Researcher: The target is a DUF6924 domain-containing protein from Streptomyces.

Target sequence: MVELSGLSERSEFSPVIIRTDFTDEAAWQETTAELESSSPHDGDPAQSYDVVEAPELDGADTDAVLAAISADEELWEQLSVVFVADGTTMRAGHHALLAVTTMTREDFDDDEDYEAAVEFGREFRTVPSGVHSIHVNLELANMDFEEFSSSAHEDSEGVFRSFAER

Starting nanobody, numbered sequentially along the chain: QVQLVETGGGSVQAGDSLTLSCAASERVSDFGVLGWYRQVPGKEREPVAALIKIRGRTNYADSVEGRFTISRDNAKNTMYLRMSSLKPEDTAVYYCAASGGLYLRTPDGYWGQGTQVTVSS

This is the structural model for those sequences.
């Protein structure tokens, strides 16, 4: 069983980042610097995001990440989306993370509603500066997962970009 | 057609508490999402709190977490926003919202008329 104890004191509204590649610490530091600089809570890293760096998740795919989170029922019920910093995150110049929905078919009363939500997949890439916006909009049921995944699908690099104001 | 009516707004001092009510013309248990938004003049309406039928979640914007509580009373067809430790920054028009679907910002969503909350320092 994977231990997620690093989250015991998290803000329930902080994005959760799952690190699955440990081969490039410099790339990881660049990624976290971008996450911190784009946080709406400027200058407070403890409220920017929560990170899981469990050795058991080294090289884990999406299914393994979701399985680990779902074993913690309280955490699972809090999250609409999780973010994975994997090998692709480390190698890409934009350091895009993988945003993964935690919602399943059983969460929906109607199969058509589920199919619409995942029309562009259950995951999409996002630049680090998009992480807080995605998290907040999904957690508050303001926007649907498909609105972000379709935007990523339309991007020339397949990446959701921040809704940064000019 | 669903109607939502907010009550409970007013003027208070920083540190005070206030509870907003939103009476619905339909059963609040039938909605997939119930929520509160607020709007400061010159800014876009922003989400504050949501009560989500999927997995029975209640979630809050970071700026109000720990101070505000969304709830509902199915027998009274009413949802509430209990606001404590109010700050001048909480001054806004507050709107209740409901949707039968998966999210509140949709053409099919229902909105109340809004109620003013003013917090003096």
């Amino acid at each position: 069983m994977v231990e997620l104890s690093g989250l015991s004191e998290r803000s329930e509204f902080s994005p959760v980042i799952i690190r699955t590649d440990f081969t490039d610490e410099a790339a990881w530091q660049e990624t976290t610097a971008e996450l911190e600089s784009s946080s709406p809570h400027d200058g407070d890293p403890a409220q920017s995001y929560d990170v899981v760096e469990a050795p058991e998740l080294d090289g884990a795919d999406t299914d393994a990440v979701l399985a680990a989170i779902s074993a913690d029922e309280e955490l699972w019920e809090q999250l609409s989306v999780v973010f994975v910093a994997d090998g692709t995150t480390m190698r890409a110049g934009h350091h895009a993370l993988l945003a993964v929905t935690t919602m399943t078919r059983e969460d929906f009363d109607d199969d058509e509603d589920y199919e619409a939500a995942v029309e562009f997949g259950r995951e999409f890439r996002t630049v680090p500066s998009g992480v807080h916006s995605i998290h907040v909009n999904l957690e508050l049921a303001n926007m649907d997962f498909e609105e972000f995944s379709s935007s990523a699908h339309e991007d020339s690099e397949g990446v959701f970009r921040s809704f940064a104001e000019r | 057609q669903v109607q939502l009516v907010e009550t409970g707004g007013g003027s208070v001092q920083a540190g005070d508490s206030l509870t907003l009510s939103c009476a619905a013309s339909e059963r609040v248990s039938d909605f997939g999402v119930l929520g509160w938004y607020r709007q400061v003049p010159g800014k876009e309406r922003e989400p504050v709190a949501a009560l989500i039928k999927i997995r029975g979640r209640t979630n809050y914007a970071d700026s109000v977490e720990g101070r505000f509580t969304i709830s509902r009373d199915n027998a009274k067809n009413t949802m509430y926003l209990r606001m404590s430790s109010l700050k001048p920054e909480d001054t806004a028009v507050y709107y209740c919202a409901a949707s039968g679907g998966l999210y509140l910002r949709t053409p099919d969503g229902y909105w109340g008329q809004g109620t003013q909350v003013t917090v003096s320092s």

Modeller: All structures and binding effects discussed here are predictions, not measurements.

Researcher: What happens when the binder takes R55D and N59L in CDR2, plus L104E in CDR3?

Modeller: It ranks far below the starting design, which remains the reference. Originally, binder Arg55 forms a salt bridge with target Asp107, while binder Asn59 and Leu104 hydrogen-bond to target Glu139 and Ala141, respectively. The variant cannot be placed reliably. An acid near Asp107 could be repelled, but the three changes share the result.

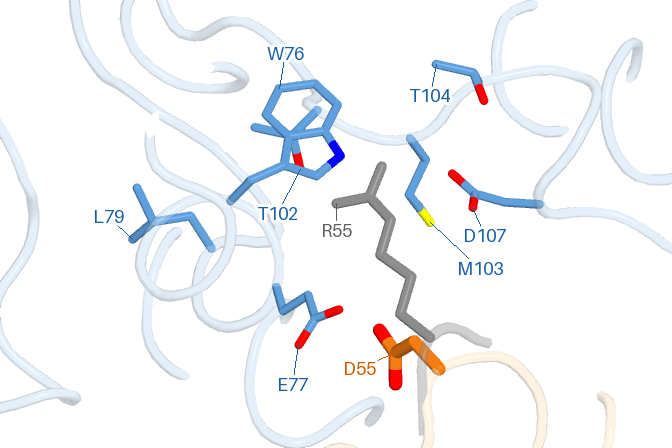
R55D, overlaid on the earlier pose, with the old side chain gray, the new one orange and target residues including Trp76, Thr102 and Asp107 blue. Dashes in these pictures mark polar contacts in a single prediction; the discussion ignores those that don't recur across predictions.

Researcher: What about R57L, N59R and R105W?

Modeller: A large predicted loss, again without a trustworthy pose. In the reference, binder Arg57 hydrogen-bonds to target Ser80 and the backbone of Glu77 and Leu79. A leucine side chain cannot do that, which may contribute, although the other changes also affect interface positions.

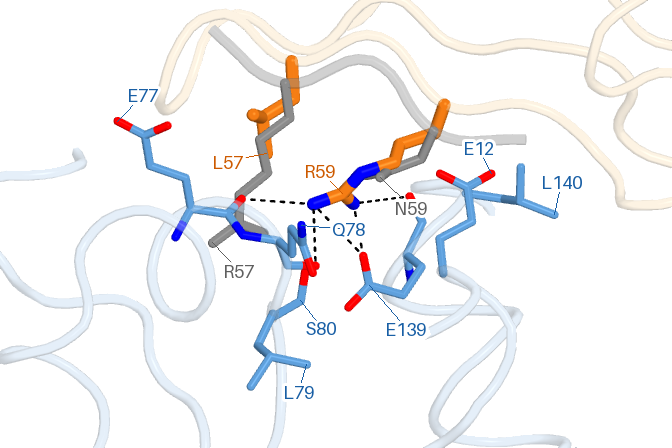
N59R and R57L with target Glu77, Leu79, Ser80 and Glu139.

Researcher: And R55H alone?

Modeller: It ranks lower. Binder Arg55 reaches the target backbone at Trp76 and Thr102 and pairs with Asp107, whereas histidine only rests against target Glu77. Being shorter and mostly neutral, it probably lacks the reach and charge this site favors.

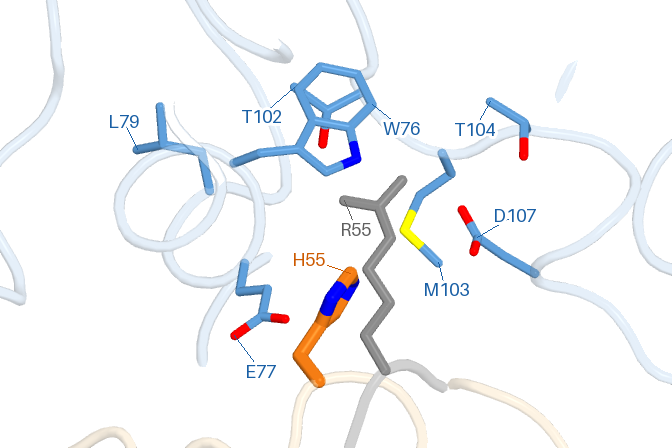
R55H with target Trp76, Glu77, Thr102 and Asp107.

Researcher: How does Y103L fare in CDR3?

Modeller: It comes out behind in the prediction. Binder Tyr103 lies along target Asn142, Met143 and Asp144, and leucine no longer reaches Asp144. Binder Ile52 also loses touch with target Ala141. The broad tyrosine ring may cover this loop better.

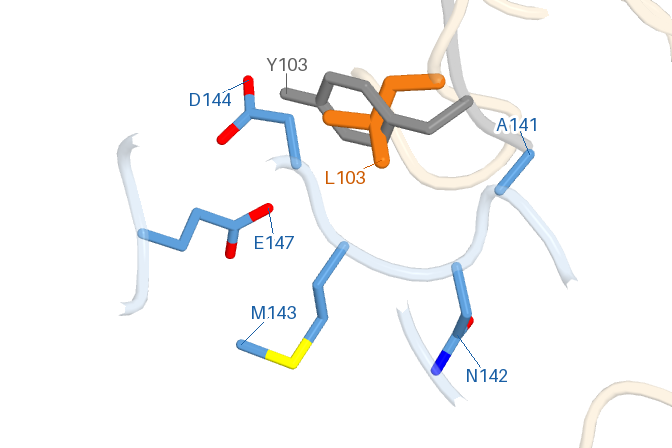
Y103L beside target Asn142, Met143 and Asp144.

Researcher: The next round pairs V28I in CDR1 with N59K. What follows?

Modeller: A predicted gain, and both changes enter the reference. Binder Lys59 replaces asparagine's hydrogen bonds to target Glu139 with a salt bridge and also bonds to the backbone of target Gln78. A long, positive side chain plausibly suits this acidic spot. Binder position 28 has no lasting target contact before or after, so lysine is the likelier cause, though it is not isolated.

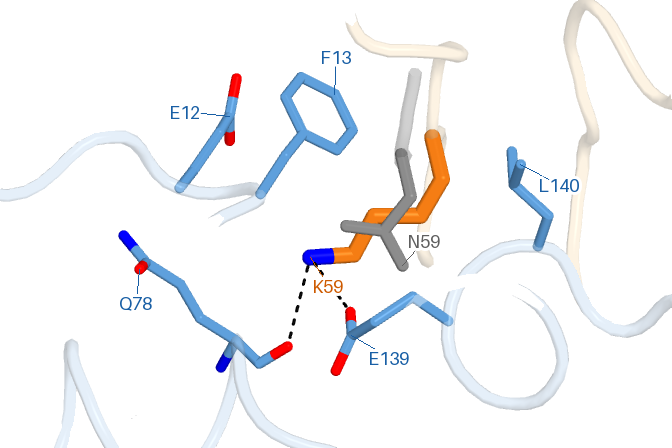
N59K with target Glu12, Gln78 and Glu139.

Researcher: What does L102F do on that background?

Modeller: It ranks higher and is carried forward. In CDR3, binder Leu102 touches target Phe108 and Asp113. Phenylalanine keeps those neighbors and extends to target Ala117 and Asp144, so its larger ring probably fills the available space more fully.

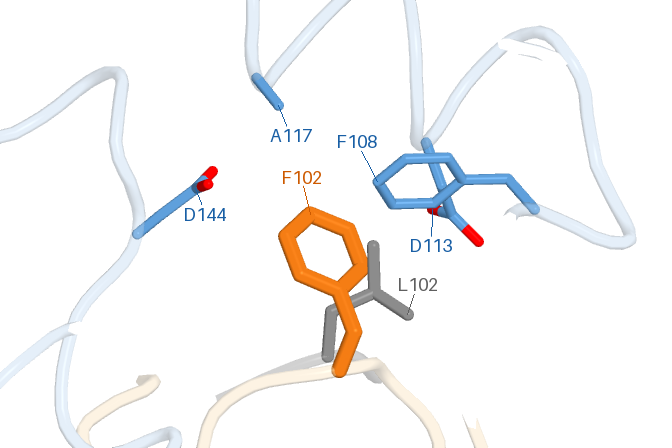
L102F among target Phe108, Asp113, Ala117 and Asp144.

Researcher: And G56D, G100R and F102N together?

Modeller: They come out ahead in the prediction and make the new reference. Binder Asn102 covers less surface than phenylalanine, but stays against target Phe108 and hydrogen-bonds to Asp113. A polar partner may suit that acid. Binder positions 56 and 100 make no persistent target contact either way, yet replacing glycines can alter loop flexibility, so the credit stays with the set.

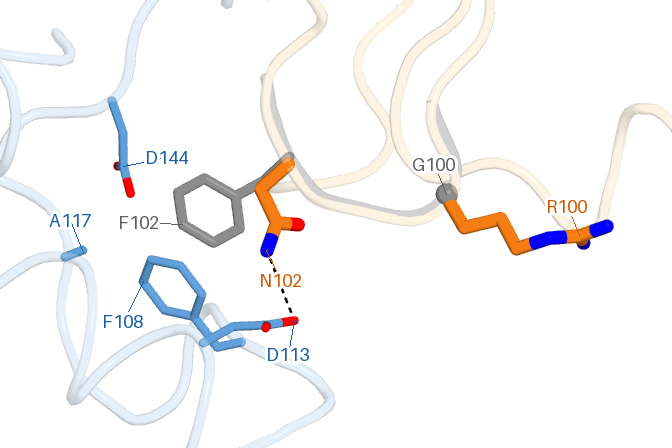
F102N and G100R with target Phe108, Asp113, Ala117 and Asp144.

Researcher: What is the effect of R55F?

Modeller: It is predicted to be very damaging. In this reference, binder Arg55 hydrogen-bonds to the target backbone at Trp76, Leu79 and Thr102, bonds to Thr102's side chain and pairs with Asp107. Phenylalanine keeps only a contact with target Met103. Bulk apparently cannot replace that polar network.

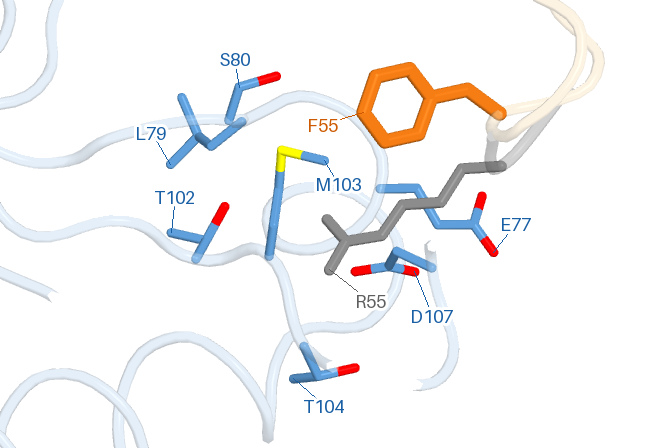
R55F with target Leu79, Thr102, Met103 and Asp107.

Researcher: How about K59R with Y103E?

Modeller: The pair ranks lower. Binder Arg59 preserves lysine's contacts, including salt bridges to target Glu12 and Glu139. Binder Glu103 still lies against the target loop, but brings negative charge close to target Asp144 and Glu147. Repulsion there is the more plausible explanation, and binder Asn102 also loses its bond to target Asp113.

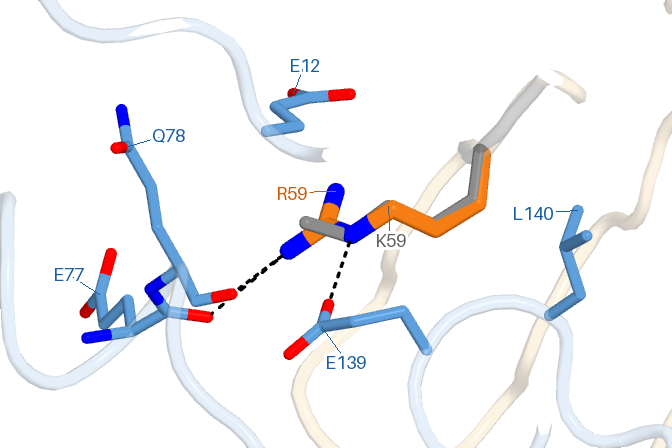
K59R with target Glu12, Gln78 and Glu139.

Researcher: What comes of R57M and L104G?

Modeller: They come out far behind in the prediction. Methionine gives up binder Arg57's hydrogen bond to target Ser80, and binder position 104 loses its main-chain bond to target Ala141. Both new residues merely graze the target. Glycine has the atoms for that bond, so its flexibility may be loosening CDR3.

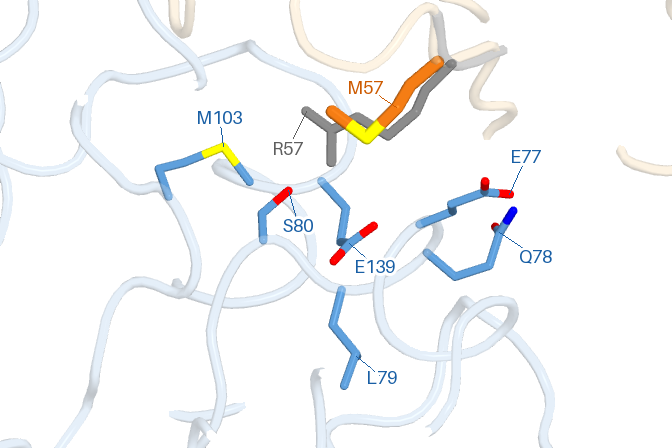
R57M with target Glu77, Leu79 and Ser80.

Researcher: And I52L, N102A and Y103H?

Modeller: That round brings a large predicted loss. Binder Leu52 still meets target Ala141, and binder His103 retains tyrosine's neighbors while adding Ala141. Binder Ala102 stays against target Phe108 but cannot bond to Asp113, and binder Arg55 loses its bond to the side chain of target Thr102. Those losses may matter, but do not clearly explain so large a drop.

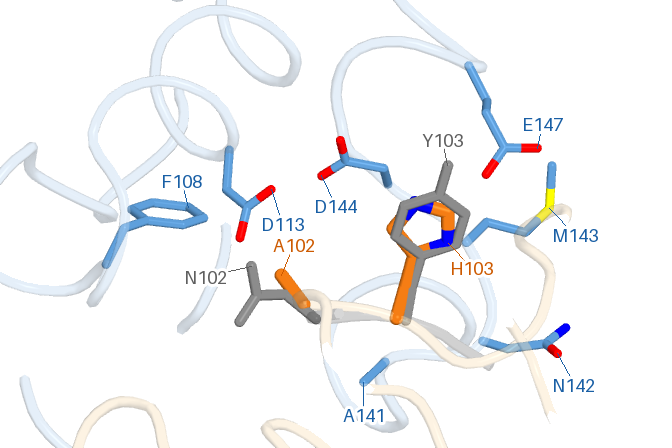
Y103H and N102A with target Phe108, Asp113, Met143 and Asp144.

Researcher: Where does R55N with Y103F land?

Modeller: It ranks much lower. Binder Phe103 keeps the ring's contacts with target Met143 and Asp144 and adds Asn142, while binder Asn55 has no lasting hold on the target. Asparagine is polar but probably too short to replace arginine. This pairing leaves the value of tyrosine's hydroxyl unresolved.

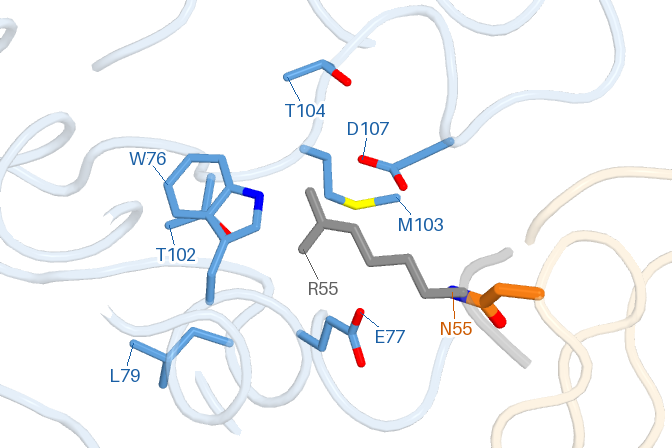
R55N with target Trp76, Leu79, Thr102 and Asp107.

Researcher: What about Y103M by itself?

Modeller: A predicted loss. Methionine touches target Met143 and Asp144 just as binder Tyr103 does, so the contacts do not explain it. Together with the leucine result, it suggests that tyrosine's rigid shape or hydroxyl offers something beyond hydrophobic bulk.

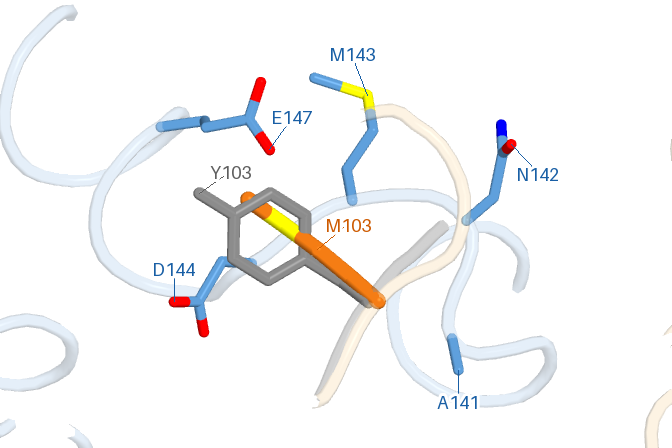
Y103M beside target Met143, Asp144 and Glu147.

Researcher: How do I52P and R55Y fare?

Modeller: The combination is predicted to be highly damaging. Binder Pro52 maintains contact with target Ala141. Binder Tyr55 touches target Met103 and hydrogen-bonds to Ser80, but arginine's backbone bonds and salt bridge disappear, as does binder Arg57's own bond to Ser80. The new bond seems a poor exchange.

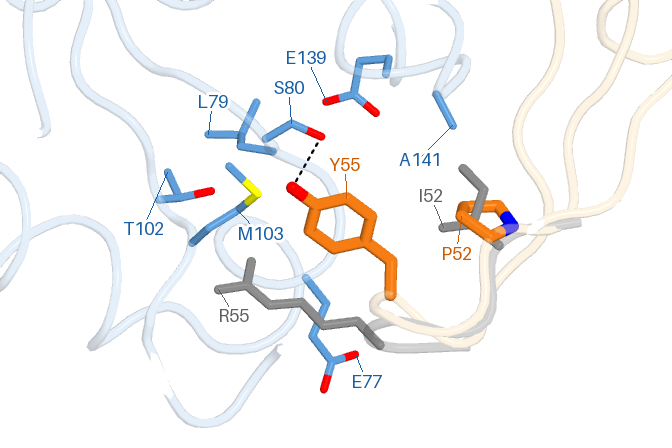
R55Y and I52P with target Ser80, Met103 and Ala141.

Researcher: And I52P alone?

Modeller: It comes out behind in the prediction, though less than the pair, implicating R55Y in the extra loss. Here both binder position 52 and binder Val33 lose contact with target Ala141, and binder Arg57 trades target Ser80 for Glu12 and Gln78. Proline may reshape CDR2 as well as offering less side chain for packing.

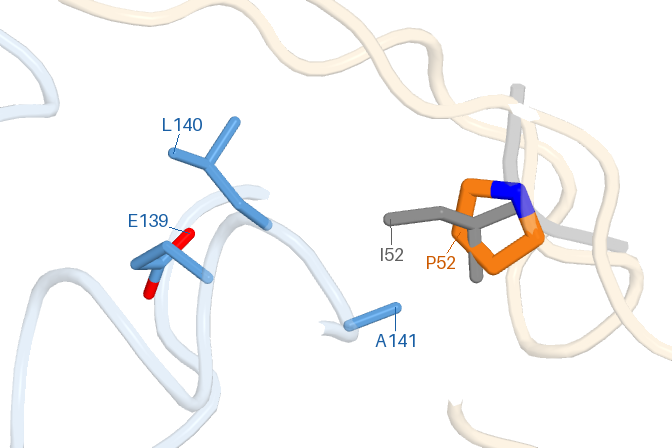
I52P with target Glu139, Leu140 and Ala141.

Researcher: What do A50V, R55A and R57K do together?

Modeller: They rank far lower. Binder Val50 sits more firmly against target Leu140 than alanine does, and binder Lys57 bonds to the backbone of target Glu77 instead of to Ser80. Binder Ala55, however, retains none of arginine's network. That probably dominates, given the single changes at this position.

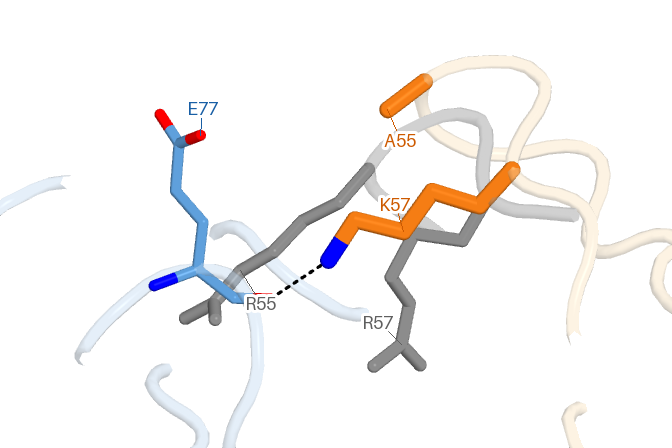
R55A and R57K with target Glu77, the old binder overlaid on the new pose.

Researcher: What happens with R105N?

Modeller: It is predicted to be tolerated, ranking about level, and the reference keeps arginine. Binder Asn105 preserves the main-chain hydrogen bond and packing with target Asn142, while losing contact with Met143. This position seems to work largely through its backbone.

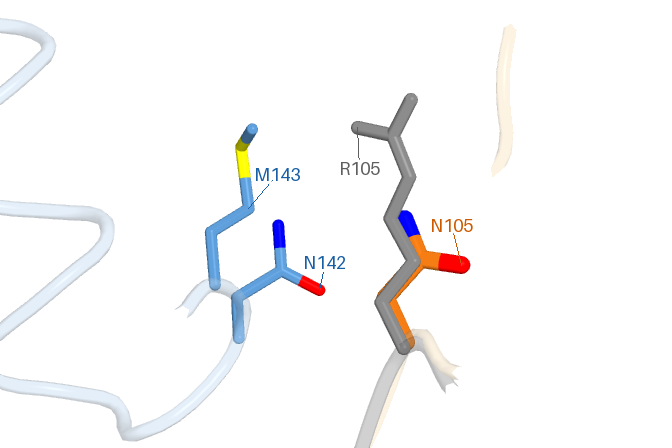
R105N beside target Asn142 and Met143.

Researcher: And K53R, R57K and K59Y?

Modeller: A large predicted loss. Binder Arg53 and Lys57 gain salt bridges to target Asp109 and Glu139, respectively. Binder Tyr59 lies against target Phe13, Glu139 and Leu140, but gives up lysine's salt bridges and its bond to target Gln78. Binder position 57 also loses its bond to target Ser80. New charge pairs apparently do not compensate, though no single change can be blamed.

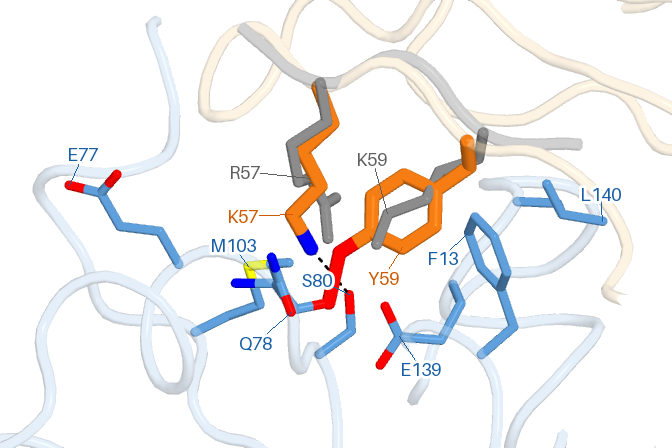
K59Y and R57K with target Phe13, Ser80, Glu139 and Leu140.

Researcher: Which design is best overall?

Modeller: The reference from the seventh round, which ranks far higher than the start in the prediction. Its net changes are V28I, G56D, N59K, G100R and L102N, and its interface is modelled with confidence.

Final sequence: QVQLVETGGGSVQAGDSLTLSCAASERISDFGVLGWYRQVPGKEREPVAALIKIRDRTKYADSVEGRFTISRDNAKNTMYLRMSSLKPEDTAVYYCAASRGNYLRTPDGYWGQGTQVTVSS

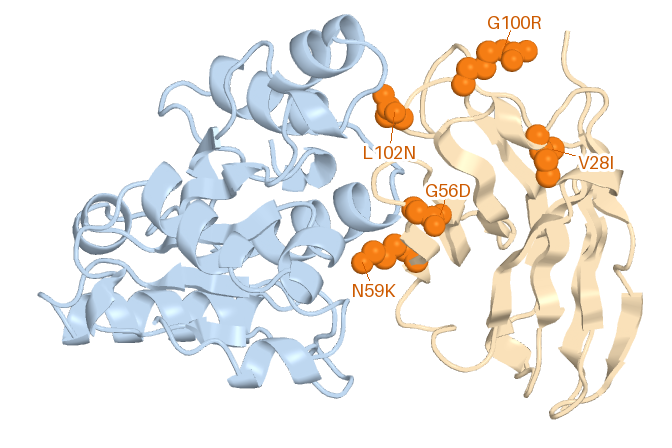
The whole final complex, with the target pale blue, the binder pale orange and side chains that differ from the start as orange spheres.

Researcher: So what does this target want from a binder?

Modeller: The predictions favor well-placed positive side chains in CDR2. Binder Arg55 is the clearest case, joining target backbone groups to Asp107, and every variant lacking it ranks lower. Binder Lys59 bridges target Glu12 and Glu139, and binder Arg57 bonds to target Ser80, though evidence for both comes from combined changes.

In CDR3, they favor tyrosine at 103 against target Met143 and Asp144, and main-chain bonds from binder positions 104 and 105 to target Ala141 and Asn142, with arginine or asparagine acceptable at 105. At binder position 102, beside target Phe108 and Asp113, phenylalanine outranks leucine, and hydrogen-bonding asparagine belongs to the best combination. Binder Val33, Tyr37, Pro47 and Ile52 complete the fit around target Leu140 to Asn142.

The predictions argue against replacing binder Arg55, putting proline at 52, or exchanging Tyr103 for leucine or methionine. Less directly, they disfavor an acid at 103 and glycine at 104.